# Fitting a nanobody to a Halomicroarcula response regulator

This site on a response regulator from Halomicroarcula asks a binder to cover small hydrophobic side chains, on a helix and a neighbouring loop, while accommodating the charged and polar groups around them. The binder here is a nanobody of 119 residues.

Target sequence: MGCVEVGTGSSDAGESHRVLVVDDNQALAAVVAESLEQIDSELRTSCTTEPADALRRLREGCVDCLVTDYEMPDLDGLALVDRDGTDTPFVVFTQRRDDGIARAVADRGGAYLRKGASREQYRRLATLVRDQLGR

Starting nanobody: QVQLVESGGGLVQPGGSLRLSCAASGSDIFFFNMGWYRQAPGEQRESVASMAPGFKASYADSVKGRFTISRDNAKNTVALQMNSLKPEDTAVYYCHAADLGTDDGPEYWGQGTQVTVSS

Folding the sequences together gives this model.
Amino acid sequence: MGCVEVGTGSSDAGESHRVLVVDDNQALAAVVAESLEQIDSELRTSCTTEPADALRRLREGCVDCLVTDYEMPDLDGLALVDRDGTDTPFVVFTQRRDDGIARAVADRGGAYLRKGASREQYRRLATLVRDQLGR
Amino acid sequence: QVQLVESGGGLVQPGGSLRLSCAASGSDIFFFNMGWYRQAPGEQRESVASMAPGFKASYADSVKGRFTISRDNAKNTVALQMNSLKPEDTAVYYCHAADLGTDDGPEYWGQGTQVTVSS
């Protein structure tokens, strides 16, 4: 099963970066995905509210960077990263301010950012995504 | 930092209509769950309608089919169309914005606009 069949990008540039946004809040997942594309034209985003769906897409090799919430039913964001097995670059984007979570994210090579309802916060998120993509 | 200003309240006869408007400033409503609440004298403030960006609105049972919330992200406004008004709808109506990203994030309220339904 090829990544083209699950992607929604239509760019001819051939250098789009595929970003998957995972958050159990459907409206927020959509806002995050749309905001990243508006900020950075080289990002092509999709979103899901289900960690199981995220794992399938990650294992299919269709995702260049993961943006995931931490607090989700059934499987938290670090557990998702741990089960992925593909070493996909990632950013944890969460309401939690917790040194333990930030340390755990850093130990896994990811980036951590706290959620906020502003364009500035989404610009910070896009910067972290690009940083992760360059690793 | 987010400021909400309601307008459009007033006195109306039973069966009539009013359209409330809420102008937001200081941030883009695209990032918020927007809603309307109301409070009648001696009662607790209750949710009337709410709408996250890109999603269907939710309504209190008492207003379903009569009230419609709408968003205009380009104008940074939210509106409440109130049809078939009843005396029971008499209340102060408040615009409300809640952060989509956090459970304990800031909430913002307008100062309210009076709606009175009376013959």

All structures, and all verdicts on binding, are computed rather than measured. Numbering runs sequentially along each chain and follows no antibody scheme. Swaps are always in the binder, and each round modifies the incumbent, the best design so far.

## Round 1: Phe32Trp and Leu100Phe

Phe32 in CDR1 rests against target Ala117, and Leu100 in CDR3 makes a backbone hydrogen bond to target Asn25. Carrying Phe32Trp and Leu100Phe, the binder is predicted to bind worse than the incumbent. No reliable pose emerges. Either larger ring may crowd the interface, but their effects cannot be separated.

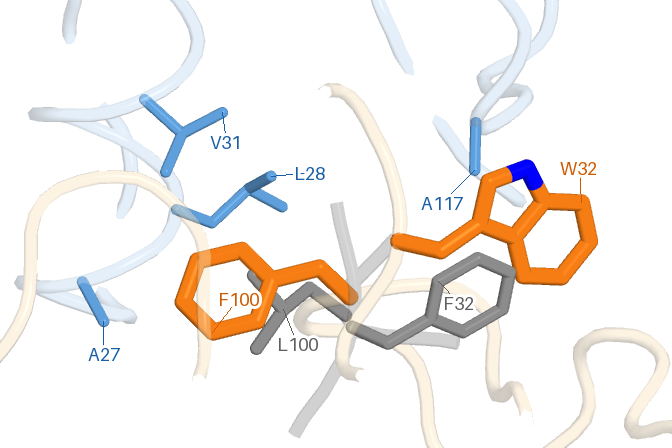
Phe32Trp and Leu100Phe near target Ala27, Leu28, Val31 and Ala117, with old side chains gray, new ones orange and target residues blue. Dashes in these pictures mark polar contacts in a single prediction; only those that persist from model to model count as bonds in the text.

## Round 2: Ala98Arg

Ala98Arg puts a long, positive side chain at a CDR3 position with no stable target contact. The predicted result is rough parity in affinity, so the incumbent stays. The variant's placement is uncertain, leaving no evidence that the arginine finds a partner.

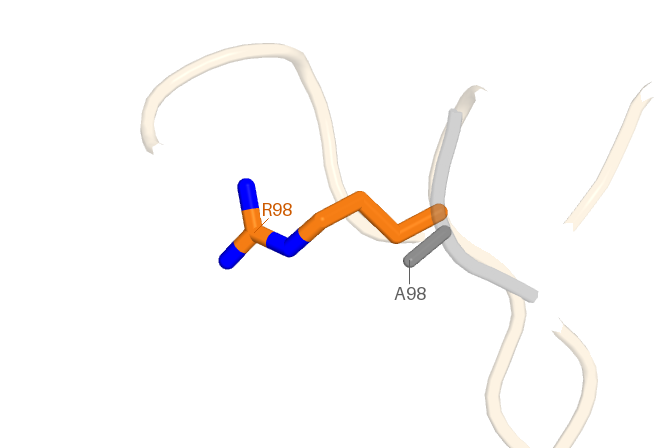
Ala98Arg, with no target residue close enough to draw.

## Round 3: Phe30Gln and Phe32Arg

Phe30Gln and Phe32Arg replace CDR1 rings, the first lying against target Val31 and Glu34, the second against target Ala117. The variant's affinity is estimated to be lower than the incumbent's. Its contacts cannot be assigned with confidence, but polar side chains probably make poorer cover for valine and alanine.

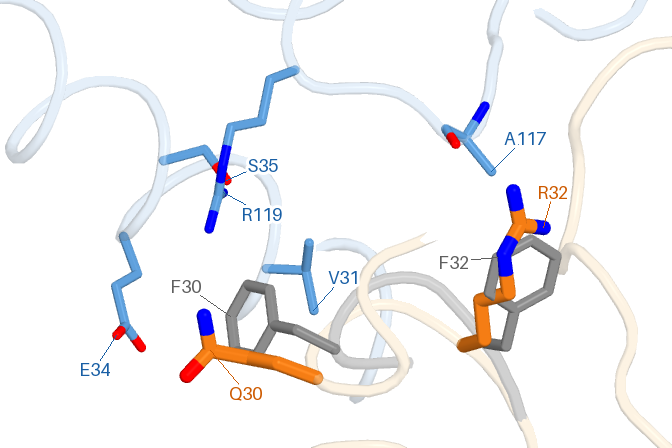
Phe30Gln and Phe32Arg, laid onto the earlier design's pose, near target Val31, Glu34 and Ala117.

## Round 4: Phe31Gln and Phe55His

Phe31 in CDR1 nestles among target Val31, Ala117, Ser118, Arg119 and Tyr122, while Phe55 in CDR2 meets target Gln26 and Ala27. Consider Phe31Gln with Phe55His, a pair expected to worsen binding. The model settles on no clear pose. Losing the well-surrounded Phe31 ring is a plausible cause, though the histidine may contribute.

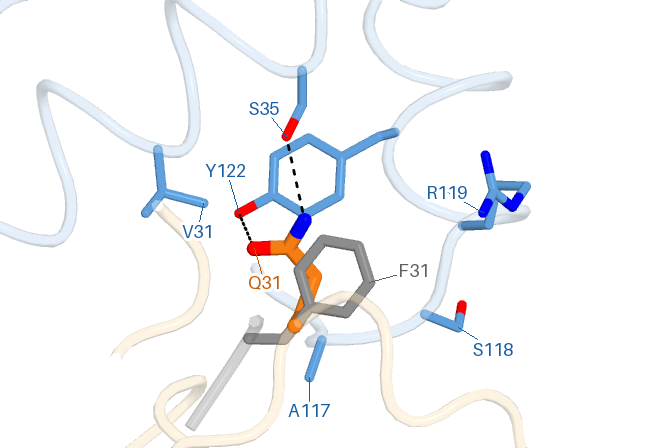
Phe31Gln among target Val31, Ala117, Ser118, Arg119 and Tyr122.

## Round 5: Asp28Asn

Asp28Asn neutralizes the CDR1 residue that forms a salt bridge with target Arg119. In our computational screen, this swap is predicted to weaken binding. No dependable structure results, but asparagine is nearly the same shape as aspartate, which suggests that the negative charge matters.

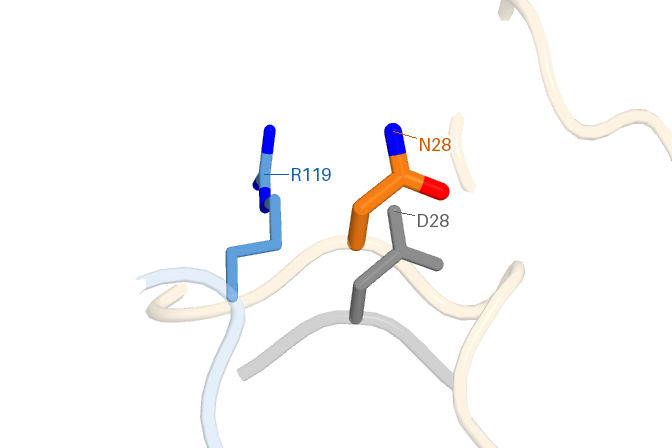
Asp28Asn beside target Arg119.

## Round 6: Phe55Met

Phe55Met exchanges the CDR2 ring lying on target Gln26 and Ala27 for a flexible thioether chain. With this swap, the binder is predicted to bind far better, and it becomes the incumbent. Met55 touches the same residues, so the contacts alone do not explain the gain. Methionine may mould to this part of the helix more easily than a rigid ring.

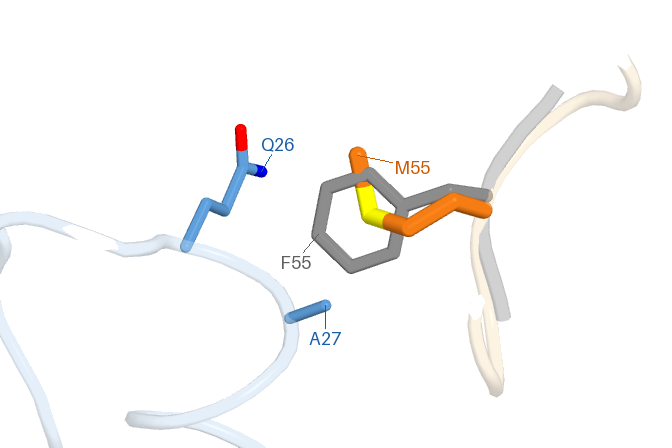
Phe55Met beside target Gln26 and Ala27.

## Round 7: Phe31Leu and Leu100Val

Phe31Leu shrinks the side chain seated between target Val31 and the stretch from Ala117 to Tyr122. Leu100Val shortens one that now leans on target Leu28 while keeping its backbone hydrogen bond to target Asn25. The predicted result is a large loss of affinity. No pose is trustworthy. Both replacements are hydrophobic, so size or shape probably matters at one or both positions.

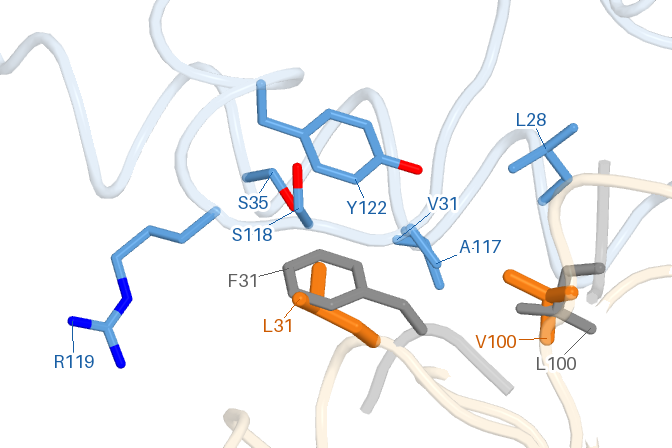
Phe31Leu and Leu100Val near target Leu28, Val31, Ala117 and Tyr122.

## Round 8: Thr102Ser

Thr102Ser removes a methyl group from a CDR3 residue resting on target Gln95. The variant's affinity is estimated to be close to the incumbent's, and the swap is not kept. Ser102 retains the contact and adds a hydrogen bond to the same glutamine. Such a bond may gain little when it merely replaces one to water.

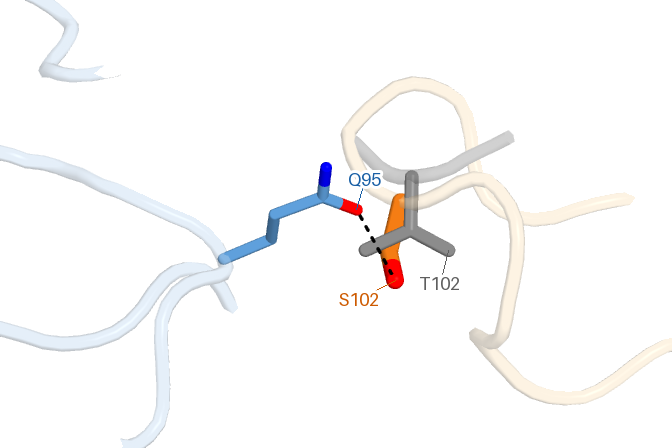
Thr102Ser beside target Gln95.

## Round 9: Asp28Gln and Asp104Leu

In this incumbent, Asp28 only grazes target Arg119, and Asp104 in CDR3 only brushes target Gln95. Consider Asp28Gln with Asp104Leu, which together are expected to worsen binding greatly. The complex cannot be modelled reliably. Two negative charges disappear, and round 5 suggests that the one at position 28 is useful, though either swap could be costly.

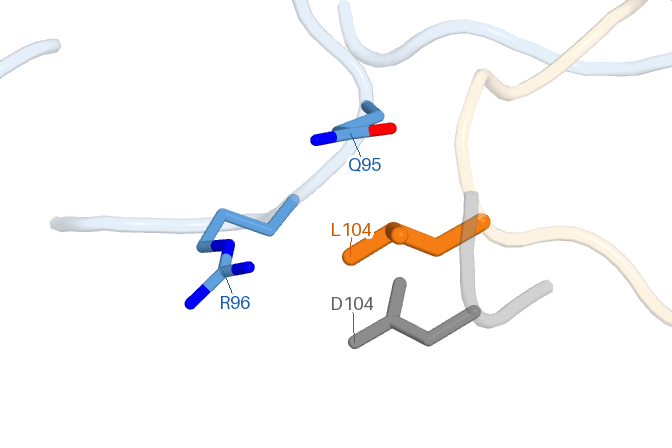
Asp104Leu near target Gln95 and Arg96.

## Round 10: Met55Trp and Leu100Asn

Met55Trp enlarges the side chain on target Gln26 and Ala27. Leu100Asn puts an amide in place of the leucine that touches target Leu28 and has a backbone bond to target Asn25. Our screen predicts that the pair weakens binding sharply. No convincing pose appears. A bulky ring may undo the fit of methionine, and asparagine may be too polar to lie against leucine.

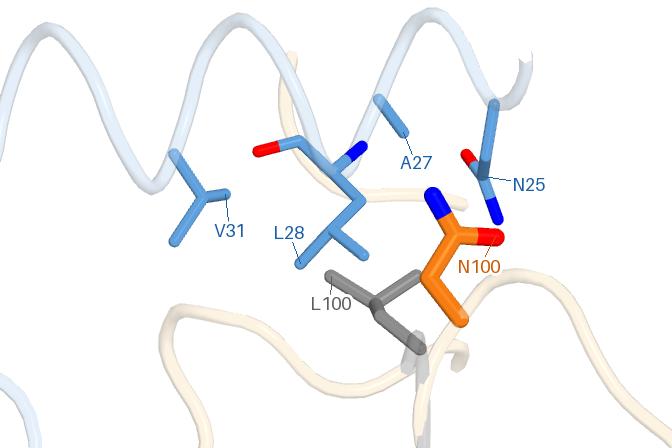
Leu100Asn, laid onto the earlier design's pose, near target Asn25, Ala27, Leu28 and Val31.

## Round 11: Ala52Ile and Gly101Arg

Ala52 in CDR2 just reaches target Ala27, and Gly101 in CDR3 skims target Leu28, Gln95 and Lys115. Carrying Ala52Ile and Gly101Arg, the binder is predicted to bind far worse than the incumbent. Its new contacts are unresolved. There may be too little room at either position, and arginine would bring positive charge near target Lys115.

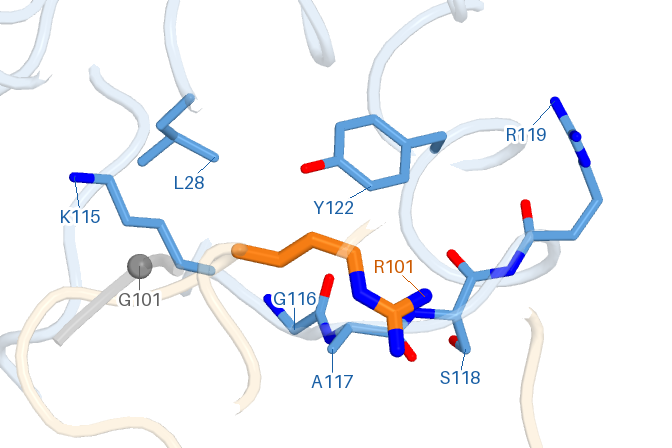
Gly101Arg, laid onto the earlier design's pose, near target Leu28, Lys115, Ala117 and Tyr122.

## Round 12: Ser27Asn and Phe30Pro

Ser27Asn alters a CDR1 residue that hydrogen-bonds to the backbone of target Ala117, and Phe30Pro removes the ring on target Val31 and Glu34. The computed result is a large drop in affinity. The binder has no well-defined placement. Proline may both uncover the valine and distort the loop, while the asparagine's share is unknown.

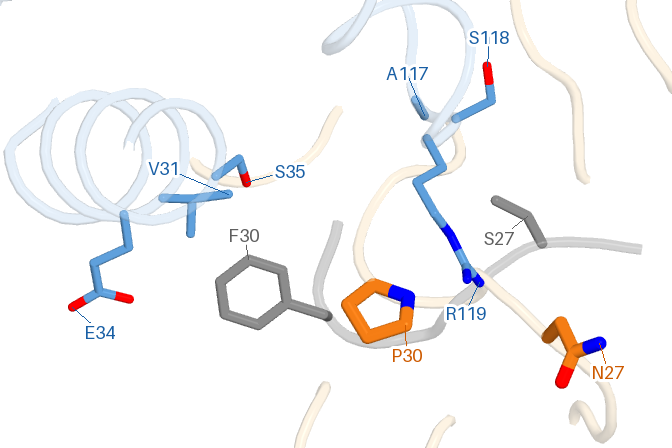
Ser27Asn and Phe30Pro near target Val31, Glu34, Ala117 and Arg119.

## Round 13: Gly101Ala and Asp103Trp

Gly101Ala and Asp103Trp enlarge CDR3 residues with only faint contacts, the first to target Leu28, Gln95 and Lys115, the second to target Gln95. This variant's affinity is estimated to be lower than the incumbent's. Yet Ala101 now presses on target Lys115, and Trp103 lies against target Gln95 with a backbone hydrogen bond to it. These contacts do not explain the loss, which might reflect reduced loop flexibility or the missing charge.

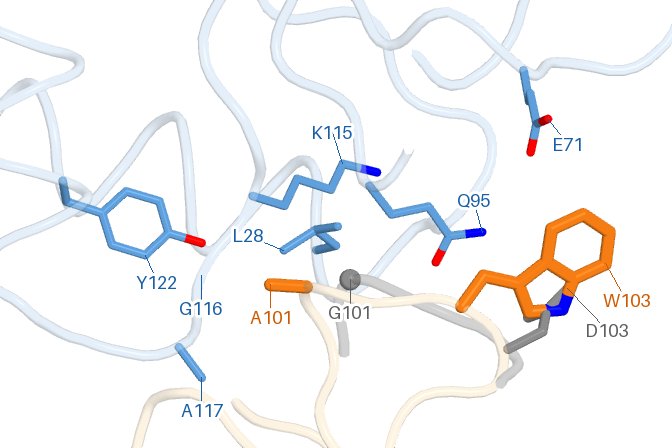
Gly101Ala and Asp103Trp near target Leu28, Glu71, Gln95 and Lys115.

## Round 14: Gly54Phe and Thr102Asp

Gly54 in CDR2 has no lasting target contact, and Thr102 sits against target Gln95. Consider Gly54Phe with Thr102Asp, a pair expected to improve binding. Both enter the incumbent. Phe54 covers target Ala30, Val31 and Glu34, while Asp102 only brushes target Gln95 and Arg114. Burying more of the helix is a plausible explanation, but neither swap is tested alone.

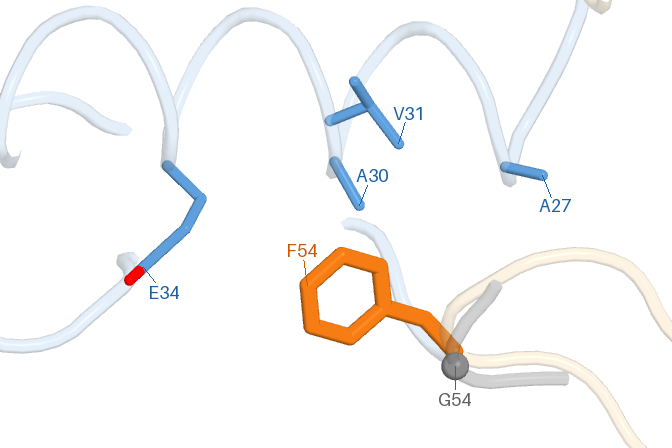
Gly54Phe near target Ala27, Ala30, Val31 and Glu34.

## Round 15: Phe54Leu

Phe54Leu trims the side chain covering target Ala30, Val31 and Glu34. In our screen, it is predicted to leave binding about unchanged, so Phe54 stays. Leu54 keeps target Ala30 and Val31 but loses Glu34, and binder Leu100 gains a contact with target Ala27. An aromatic ring therefore seems optional at position 54.

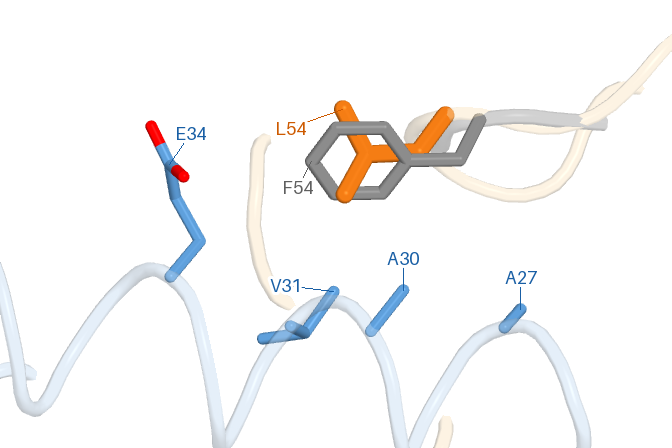
Phe54Leu near target Ala27, Ala30, Val31 and Glu34.

## Round 16: Ala98Arg and Asp99Gly

In CDR3, Ala98 makes no consistent target contact, and Asp99 lies against target Ala117. Carrying Ala98Arg and Asp99Gly, the binder is predicted to bind better and becomes the incumbent.

Arg98 has no regular partner on the target, and Gly99 only grazes target Ala117. Binder Asp103 settles against target Gln95, while the hydrogen bonds from Ser27 to target Ala117 and from Leu100 to target Asn25 disappear. The contacts offer no clear explanation. Ala98Arg alone makes little difference in round 2, which hints that glycine relaxes the loop or spares a charge from burial. That round uses an earlier design, however, and the swaps may act together.

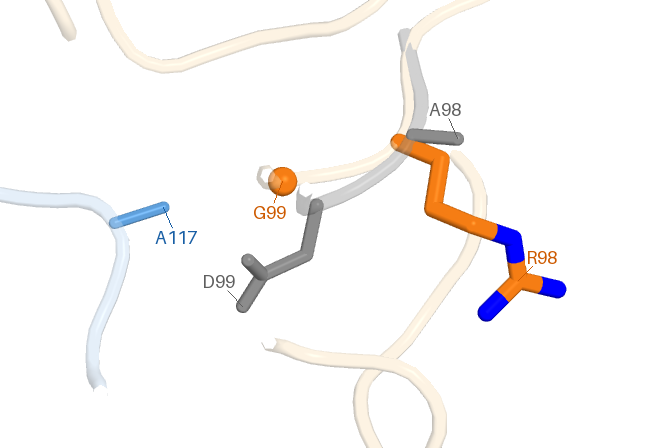
Ala98Arg and Asp99Gly near target Ala117.

## Round 17: Phe31Trp and Ala52Tyr

Phe31Trp expands the ring enclosed by target Val31, Ala117, Ser118, Arg119 and Tyr122, and Ala52Tyr enlarges a residue just within reach of target Ala27. The predicted result is a large loss of affinity, so the incumbent stays. No credible pose is found. Crowding at either position is a likely cause, consistent with round 11 for position 52.

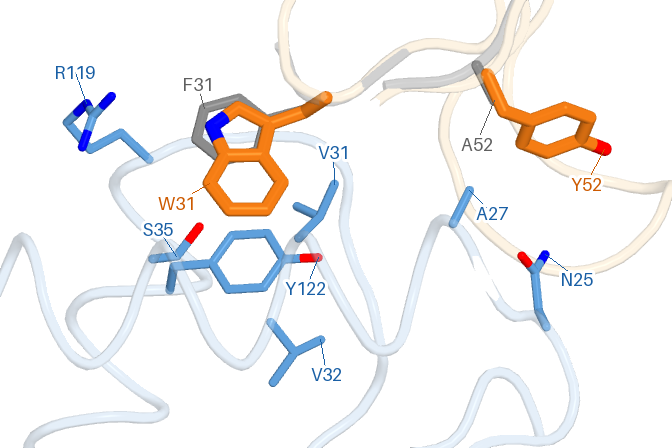
Phe31Trp and Ala52Tyr, laid onto the earlier design's pose, near target Asn25, Ala27, Val31, Arg119 and Tyr122.

## The resulting design

The best design is the one from round 16, which carries Gly54Phe, Phe55Met, Ala98Arg, Asp99Gly and Thr102Asp. It is predicted to bind far better than the starting nanobody, and its interface is modelled with confidence.

Final nanobody: QVQLVESGGGLVQPGGSLRLSCAASGSDIFFFNMGWYRQAPGEQRESVASMAPFMKASYADSVKGRFTISRDNAKNTVALQMNSLKPEDTAVYYCHARGLGDDDGPEYWGQGTQVTVSS

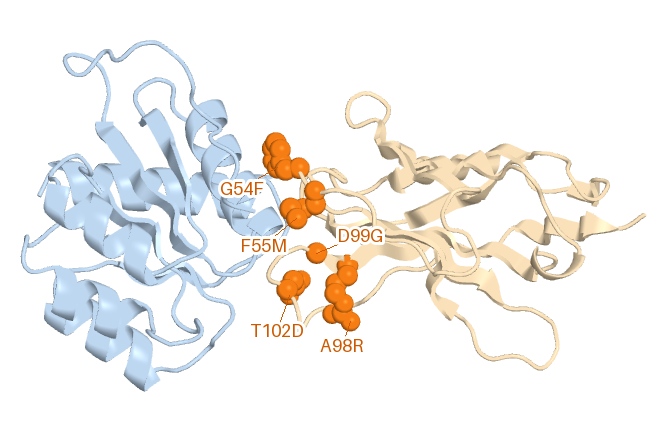
The whole final complex, with the target pale blue, the binder pale orange and side chains that differ from the start as orange spheres.

## What this target wants

The predictions favor hydrophobic cover centred on target Val31, supplied by binder Phe30, Phe31, Pro53, Phe54 and Leu100, with Phe32 on target Ala117. Phe31 reaches across to target Tyr122, and variants with a smaller, larger or polar residue there all fare worse. So do those replacing Phe30, Phe32 or Leu100, although all of this evidence comes from paired swaps.

In CDR2, flexible methionine at position 55 gives the clearest predicted gain from a single swap, and position 54 accepts phenylalanine or leucine. The models also favor a negative charge at binder position 28, facing target Arg119. In CDR3 they favor Arg98 together with Gly99, and tolerate small polar or acidic residues at position 102, near target Gln95.

The predictions argue against making the CDR1 rings polar, neutralizing Asp28 and, on paired evidence, adding bulk at binder Ala52 or Gly101. They also caution against choosing a swap for its extra contacts or hydrogen bonds alone, since those near target Gln95 do not reliably raise predicted affinity.